A phenylalanine on a beta strand, flanked by small alanines and a loop rich in proline and aliphatic side chains, marks the site considered here. It belongs to the target, an inaD-like protein from Laurasiatheria, of which the sequence below may be a single domain. The binder is a nanobody of 118 residues. All structures and outcomes that follow come from prediction, and none has been measured.

Target: MGPRTVEIIREPSDALGISIAGGKGSPLGDIPIFIAMIQASGVAARTQKLKVGDRIVSINGQPLDGLSHADVVNLLKNAYGRIILQVP

Starting nanobody: QVQLVESGGGLVQAGGSLRLSCAASGSTFPFDLMGWYRQAPGKQRDFLAVIHLGGNAVYADSVKGRFTISRDNAKNTAYLQMNSLKVEDTAVYYCAAAYLGPNSKAYWGQGTQVTVSS

Folding the sequences together gives this model.
């Protein structure tokens, strides 16, 4: 399955509604960043284009390779407006 | 308290198959994540696969297509089916598990030896 791009529109009052696992400093070590949970009430769920287990390789063009778990959490927490995820 | 015990390792000929099991005890709730890793002598521990409580899995590119992770949540057990084994798959295989959350920690098994002969 080839790479795909998922677009999420997040207004200031929206919750994104995803949790990730992996990345440097995570409990299971430096493993790929992937979606570990999708909250039904969040804007990510409304796209219907994401699932638990999807790897994320970039957010708005920022590659995630080499980033810590915390860095990626902060990128997602602070992302608003048009959010573009690359999923391989 | 929490213990992970790997089993199913051993000696196998190249091209053969093995199925590893990892049984967790000391916890009544299934782990959010269970995974398999391996370490060959003189090398760093390699990630192989991880499976979420809901059944979705993520694999390292090096084993995609040959290895399959699965789990039985009722038994709190993860499995690694290894097919088309190669000599370079020789390593100690470790099971790991974690809950998701801010204070989560990983639990690790003691490992099981897999030796692939030509």
């Amino acid at each position: 399955m080839g790479p795909r791009t998922v677009e999420i529109i997040r207004e200031p009052s929206d919750a994104l509604g995803i949790s990730i696992a992996g990345g440097k400093g995570s409990p299971l070590g430096d493993i790929p960043i992937f979606i570990a949970m999708i909250q039904a009430s969040g804007v990510a769920a409304r796209t219907q284009k994401l699932k638990v287990g999807d790897r994320i390789v970039s957010i708005n063009g920022q590659p995630l390779d080499g980033l810590s778990h915390a860095d990626v959490v902060n990128l997602l927490k602070n992302a608003y407006g048009r959010i573009i995820l690359q999923v391989p | 308290q929490v213990q992970l015990v790997e089993s199913g390792g051993g000696l196998v000929q190249a091209g053969g198959s093995l199925r590893l099991s990892c049984a967790a005890s000391g916890s009544t709730f299934p782990f959010d994540l269970m995974g398999w890793y391996r370490q060959a002598p003189g090398k760093q521990r390699d990630f192989l696969a991880v499976i979420h409580l809901g059944g979705n899995a993520v694999y390292a590119d090096s084993v995609k297509g040959r290895f399959t992770i699965s789990r039985d949540n009722a038994k709190n057990t993860a499995y690694l089916q290894m097919n088309s084994l190669k000599v370079e798959d020789t390593a100690v295989y470790y099971c790991a598990a974690a809950y998701l959350g801010p204070n989560s920690k990983a639990y690790w098994g003691q490992g099981t030896q897999v030796t692939v002969s030509s």

Residues are numbered sequentially along each chain, not by an antibody convention. In the starting model, the target's Phe34 is met by the nanobody's Leu33, Val50 and Val58. The target loop bearing Pro27, Leu28, Ile31 and Pro32 lies against framework residues Tyr37 and Phe47, with further contacts from CDR1 and CDR3. On the other side of Phe34, the target's Ala36 and Val52 face CDR2. Each mutant is made from, and compared with, the best design so far, called the parent.

## Mutant 1: V50L

Val50, in the nanobody's CDR2, packs against the target's Phe34. The replacement V50L keeps the side chain hydrophobic but adds a carbon and moves the branch outward. The mutant scores below the parent and is set aside. It cannot be placed on the target with confidence, so its contacts are unknown. A reasonable inference is that the space beside the aromatic ring fits valine and has little room to spare.

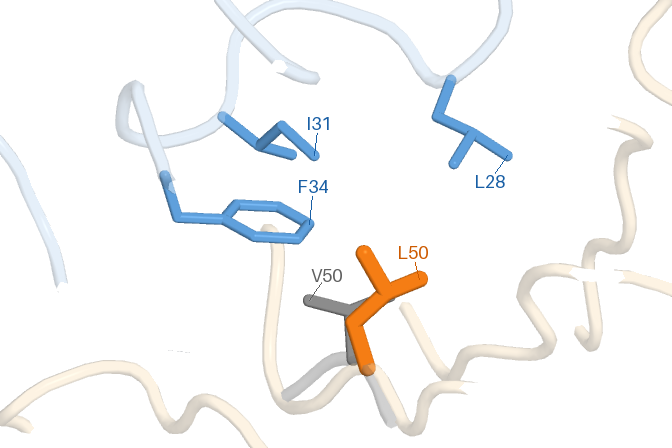
V50L is shown with Leu28, Ile31 and Phe34, with the old side chain gray, the new one orange and the target's residues blue. The close-ups each come from a single predicted structure, whose polar contacts are dashed; some don't hold up in repeat predictions, and the text doesn't count them.

## Mutant 2: H52A

His52 of CDR2 forms a hydrogen bond to the backbone of the target's Ala36 and packs against Ala36 and Val52. H52A cuts it back to a methyl group. The modelled interface improves, and this mutant becomes the parent. Ala52 only grazes those target residues, and the hydrogen bond is gone. The ring probably costs more, in crowding or in the burial of polar atoms, than its bond repays.

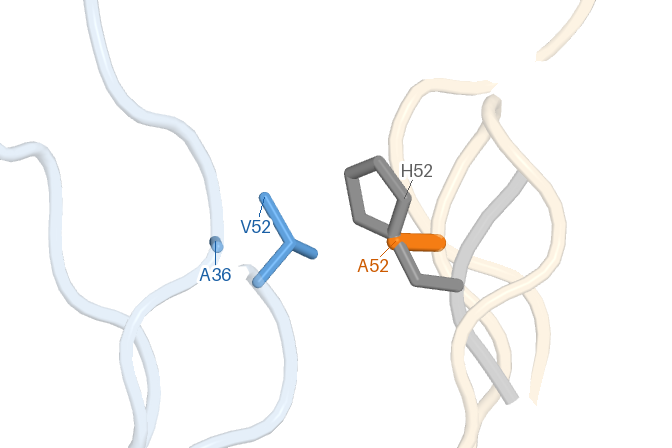
H52A is shown beside the target's Ala36 and Val52.

## Mutant 3: D32S and L33Q

In CDR1, Asp32 brushes the target's Met37, while Leu33 now packs against Leu28, Phe34 and Ala36. With D32S and L33Q together, the design scores far below the parent and has no reliable pose. Glutamine would bring a polar amide into a nonpolar patch, which is the likelier difficulty, although the paired replacements cannot be separated.

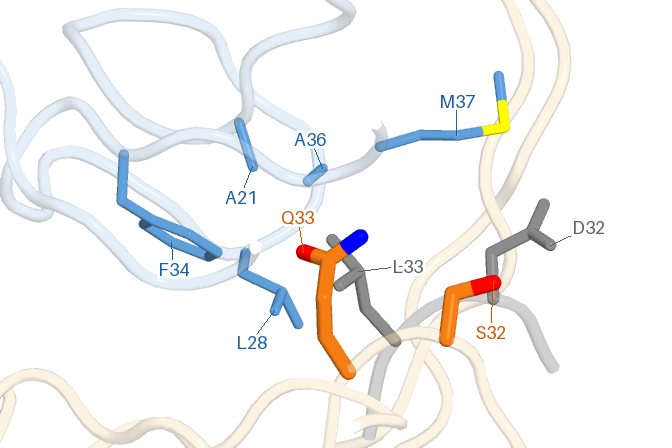
L33Q and D32S are shown with the target's Ala21, Leu28, Phe34, Ala36 and Met37.

## Mutant 4: L33M and S104T

L33M offers the same patch of Leu28, Phe34 and Ala36 a flexible, unbranched side chain. S104T adds a methyl group to a CDR3 serine that lies just within reach of the target's Pro27. The modelled interface deteriorates, and neither change is kept. Thr104 packs against Pro27, while Met33 retains Leu28 and Phe34 but loses Ala36. That loss may matter, though this mutant alone cannot assign the blame.

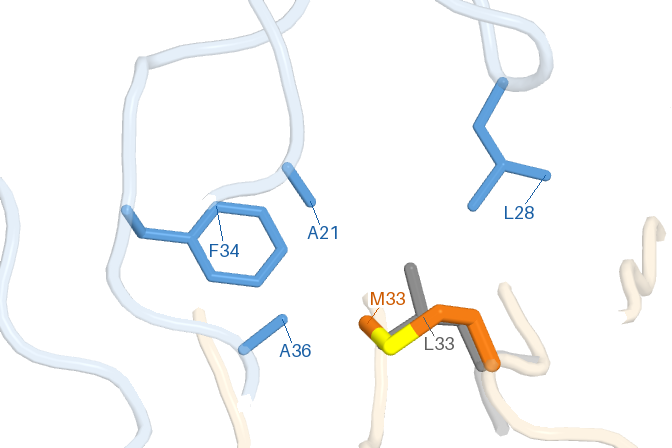
L33M is shown among the target's Ala21, Leu28, Phe34 and Ala36.

## Mutant 5: Y59R and L100G

Tyr59 of CDR2 has no lasting contact with the target, whereas Leu100 of CDR3 rests on Ala36 and Met37. The mutant carrying Y59R and L100G scores far below the parent, and its position on the target is uncertain. Glycine removes the hydrophobic side chain and loosens the loop, either of which could be harmful. The new arginine may also contribute.

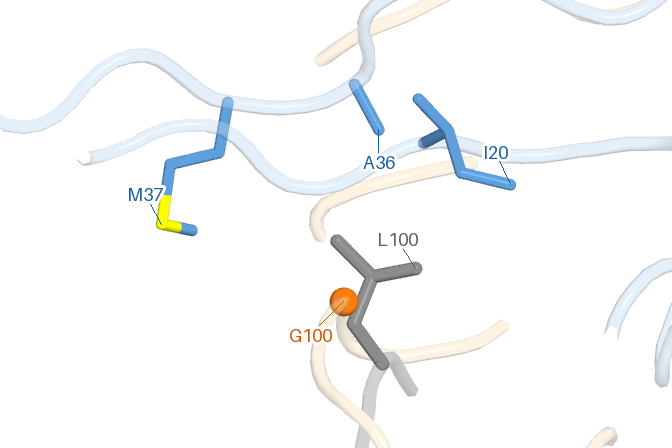
L100G is shown near the target's Ile20, Ala36 and Met37.

## Mutant 6: A96Q

Ala96, at the base of CDR3, makes only glancing contact with the target's Leu28. A96Q puts a longer, polar side chain in its place. The modelled interface deteriorates sharply, leaving no dependable pose. A light contact need not mean free space: glutamine probably crowds either Leu28 or the nanobody's own neighboring residues.

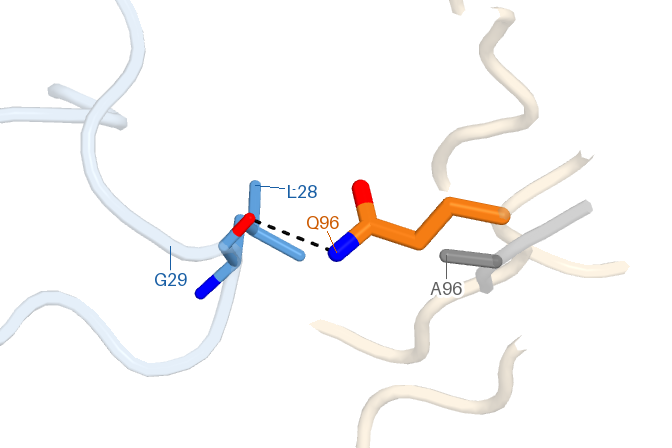
A96Q is shown beside the target's Leu28 and Gly29.

## Mutant 7: L33M and V58Q

L33M, at the leucine that touches Leu28, Phe34 and Ala36, is now combined with V58Q. Val58 of CDR2 packs against the target's Phe34, Gly53 and Arg55. This pair scores far below the parent, and no trustworthy complex emerges. Both replacements alter the cover over Phe34, and glutamine would set a polar group where a compact hydrophobic one lay.

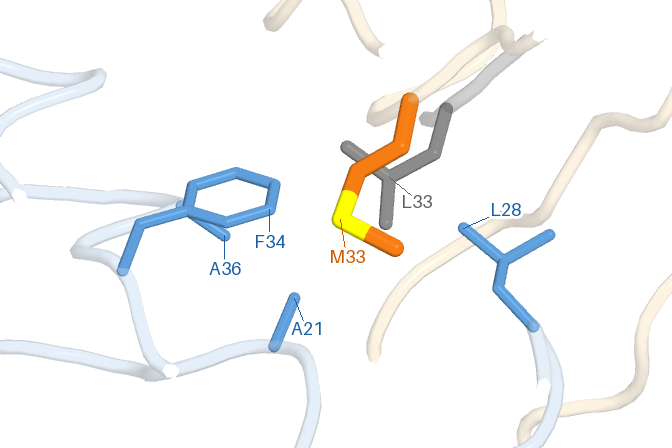
L33M, one of the two replacements, is shown with the target's Ala21, Leu28, Phe34 and Ala36.

## Mutant 8: L33M

Here L33M stands alone, so only the side chain facing the target's Leu28, Phe34 and Ala36 changes. The result scores below the parent. Met33 again keeps Leu28 and Phe34 and gives up Ala36, suggesting that leucine's shape suits this patch better. Methionine is thus enough to account for the decline in mutant 4. The much larger fall in mutant 7 implicates V58Q, at least in that combination.

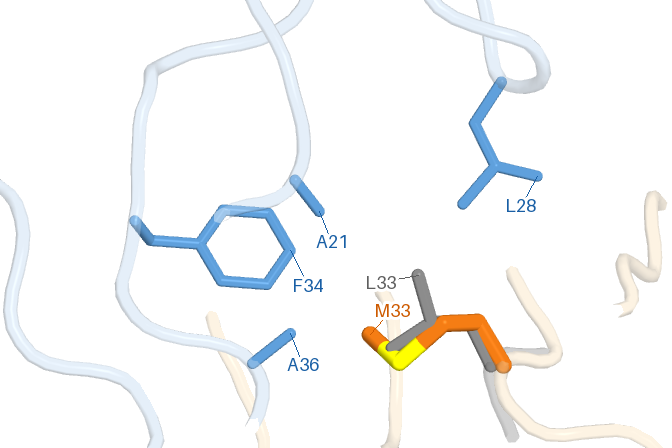
The single replacement L33M is shown with the target's Ala21, Leu28, Phe34 and Ala36.

## Mutant 9: A106K

Ala106 of CDR3 packs against the target's Pro27, and A106K makes it long and positively charged. The modelled interface deteriorates. Yet Lys106 keeps the packing and adds a hydrogen bond to the Pro27 backbone. Elsewhere, the nanobody's Tyr37 gains packing against Leu28, and its Asp61 forms a salt bridge with Arg55. These contacts do not explain the decline, although restraining a flexible lysine may carry a cost.

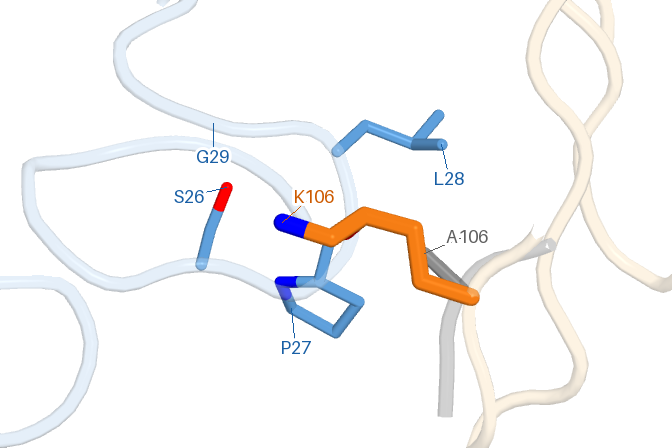
A106K is shown beside the target's Ser26, Pro27, Leu28 and Gly29.

## Mutant 10: L33I and L100K

Both leucines here touch the target's Ala36, with Leu33 also meeting Leu28 and Phe34, and Leu100 meeting Met37. L33I moves a branch toward the backbone, and L100K introduces a charge. The mutant scores below the parent and lacks a convincing pose. Either a poorer fit at position 33 or a charge against a nonpolar surface could be responsible.

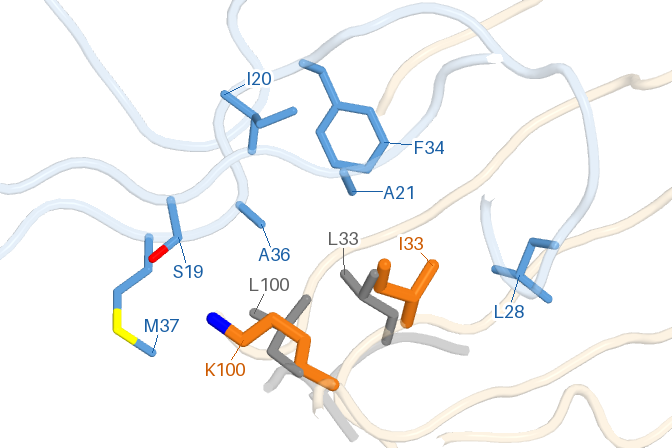
L33I and L100K are shown with target residues including Leu28, Phe34, Ala36 and Met37.

## Mutant 11: L100F and S104T

L100F places an aromatic ring where leucine rests on the target's Ala36 and Met37. It is paired with S104T, at the serine that skims Pro27. The modelled interface deteriorates, and the parent stands. Phe100 keeps the leucine's partners, Thr104 packs against Pro27, and the nanobody's Tyr37 gains packing against Leu28. Nothing in these contacts accounts for the result, and neither replacement can be singled out.

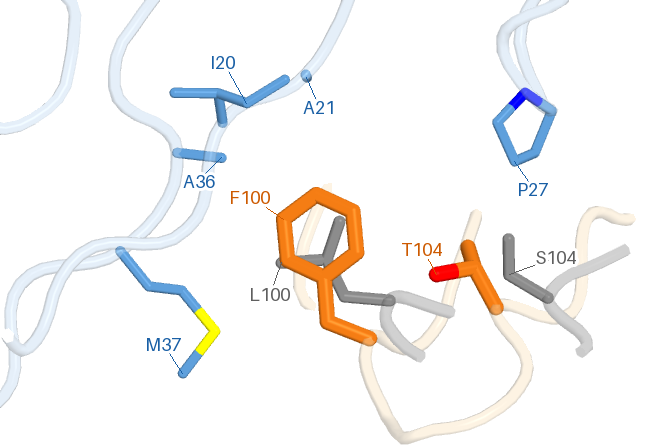
L100F and S104T are shown with the target's Ile20, Ala21, Pro27, Ala36 and Met37.

## Mutant 12: D32I and V58Y

D32I makes the residue at the edge of the target's Met37 hydrophobic. V58Y enlarges the one that meets Phe34, Gly53 and Arg55. The mutant scores about level with the parent and is not carried forward.

The nanobody nevertheless shifts on the target. Ile32 packs against Ala36, and Tyr58 against Pro32 and Arg55. The nanobody's Leu33 reaches Ala21 and its Ala52 reaches Phe34 and Gly53, while Asn56 loses its packing against the target's Val52. The gains and losses appear to cancel.

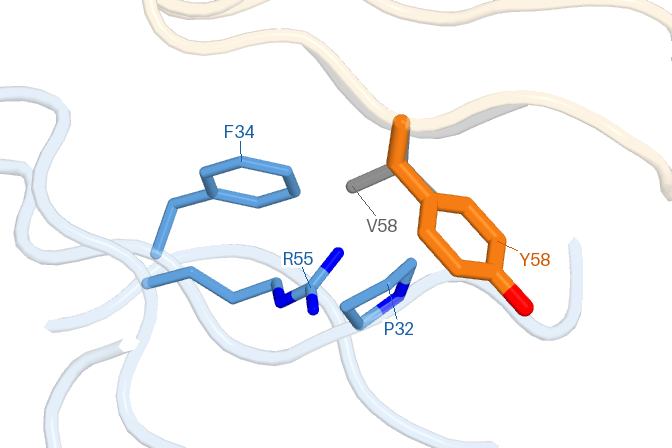
V58Y is shown with the target's Pro32, Phe34 and Arg55, with the old binder laid onto the new pose.

## Mutant 13: Y99H

Tyr99 lies in CDR3 and makes no persistent contact with the target. Y99H substitutes a smaller, more polar ring. This mutant scores above the parent and succeeds it, so the design now carries H52A and Y99H. His99 has no persistent contact either, leaving the gain unexplained by the interface itself. It may influence the shape of the loop that presents the nanobody's Ala98 and Leu100.

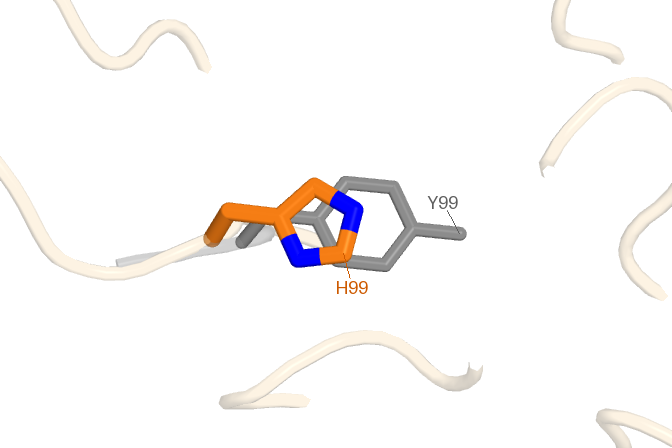
Y99H is shown with no target residue close enough to be drawn.

## Mutant 14: S104T

S104T is now made by itself, at the CDR3 serine in light contact with the target's Pro27. The modelled interface deteriorates. Thr104 packs against Pro27, as before, so closer contact evidently brings no net benefit. Its branched side chain may suit the loop less well. Every mutant containing this replacement has scored below its parent, which also means that L100F need not be the cause in mutant 11.

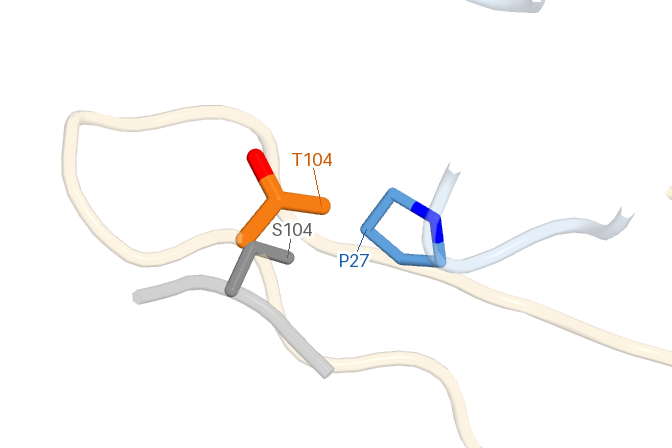
S104T is shown beside the target's Pro27.

## Mutant 15: A52W

The nanobody's Ala52 lies lightly against the target's Ala36 and Val52. A52W installs the largest side chain there. The design scores far below the parent and cannot be positioned reliably. Alanine outperforms both histidine and tryptophan at this position, a pattern that suggests the surfaces need to approach closely and a ring holds them apart.

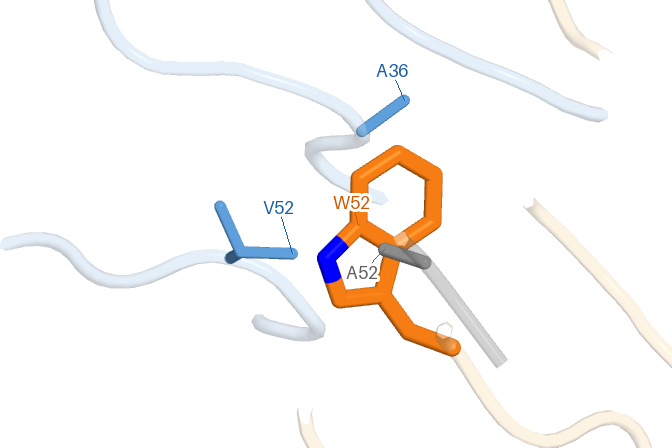
A52W is shown with the target's Ala36 and Val52.

## Mutant 16: V50I and A106P

V50I adds a carbon to the valine on the target's Phe34, and A106P puts a rigid ring in place of the alanine on Pro27. The modelled interface deteriorates greatly, and the pose is in doubt. Isoleucine may overfill the same space as leucine in mutant 1, while proline may distort the CDR3 backbone. Their separate effects are unknown.

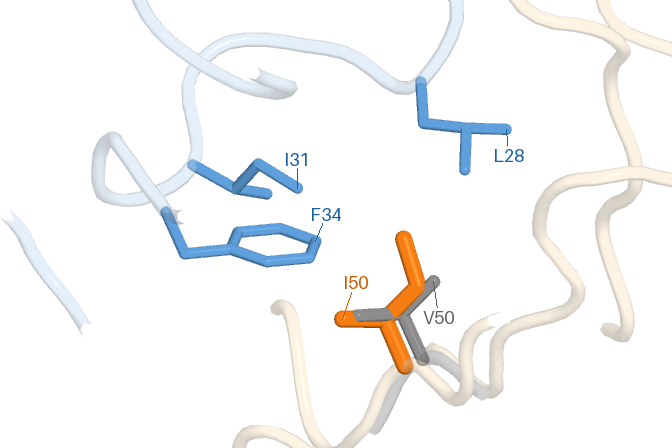
V50I is shown with the target's Leu28, Ile31 and Phe34.

## Mutant 17: N56E and A98E

Asn56 of CDR2 packs against the target's Val52 and forms a hydrogen bond to its backbone. Ala98 of CDR3 packs against Leu28. With N56E and A98E, the mutant scores above the parent, and both replacements are kept.

Glu56 retains the packing but loses the hydrogen bond, and Glu98 reaches Pro27 as well as Leu28. The nanobody's Leu33 packs against Ala36, a contact missing in the immediate parent, and the backbone of Tyr59 forms a hydrogen bond to the target's Arg55. Neither glutamate makes a salt bridge, so their methylene groups may supply the packing while their charges stay near solvent. Neither can be credited alone.

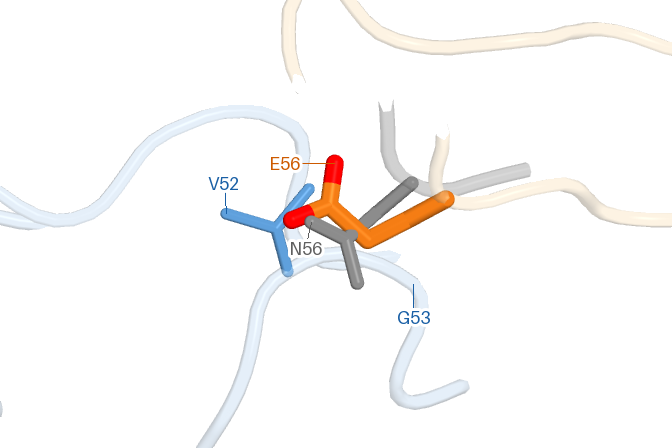
N56E is shown beside the target's Val52 and Gly53.

## The resulting design

The best design overall is mutant 17, which carries H52A, N56E, A98E and Y99H. It scores far above the starting nanobody, and its interface is predicted with confidence.

Final nanobody: QVQLVESGGGLVQAGGSLRLSCAASGSTFPFDLMGWYRQAPGKQRDFLAVIALGGEAVYADSVKGRFTISRDNAKNTAYLQMNSLKVEDTAVYYCAAEHLGPNSKAYWGQGTQVTVSS

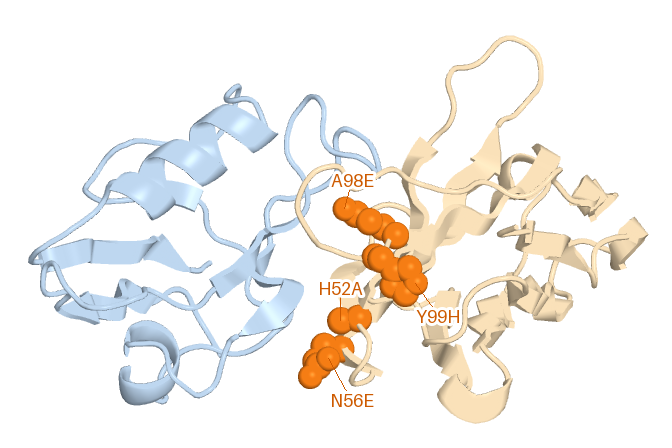
The whole final complex is shown with the target pale blue, the binder pale orange and the side chains that differ from the start as orange spheres.

## What the target asks of a binder

The predictions favor closely fitted hydrophobic side chains around the target's Phe34, supplied by the nanobody's Leu33, Val50 and Val58. Even methionine at 33 or leucine at 50 is a step down. Tyrosine at 58 is tolerated alongside D32I and a shifted pose, but brings no gain. Leu100 covers the target's Ala36 and Met37, and no mutant that changes it does better, although each carries a second replacement.

Along the target's loop, the models retain the nanobody's Tyr37, hydrogen bonded to the Leu28 backbone, Phe47 against Ile31 and Pro32, and a small Ala106 against Pro27. They favor alanine at nanobody position 52, histidine at the noncontacting position 99, and glutamates together at 56 and 98, with the Tyr59 backbone bonding to the target's Arg55.

The predictions argue against rings at 52, glutamine at 96, threonine at 104 and lysine at 106, and, less directly, against polar side chains facing Phe34. Added contacts alone are a poor guide here: the favored designs preserve the fit of the nonpolar center, even while giving up hydrogen bonds beside it.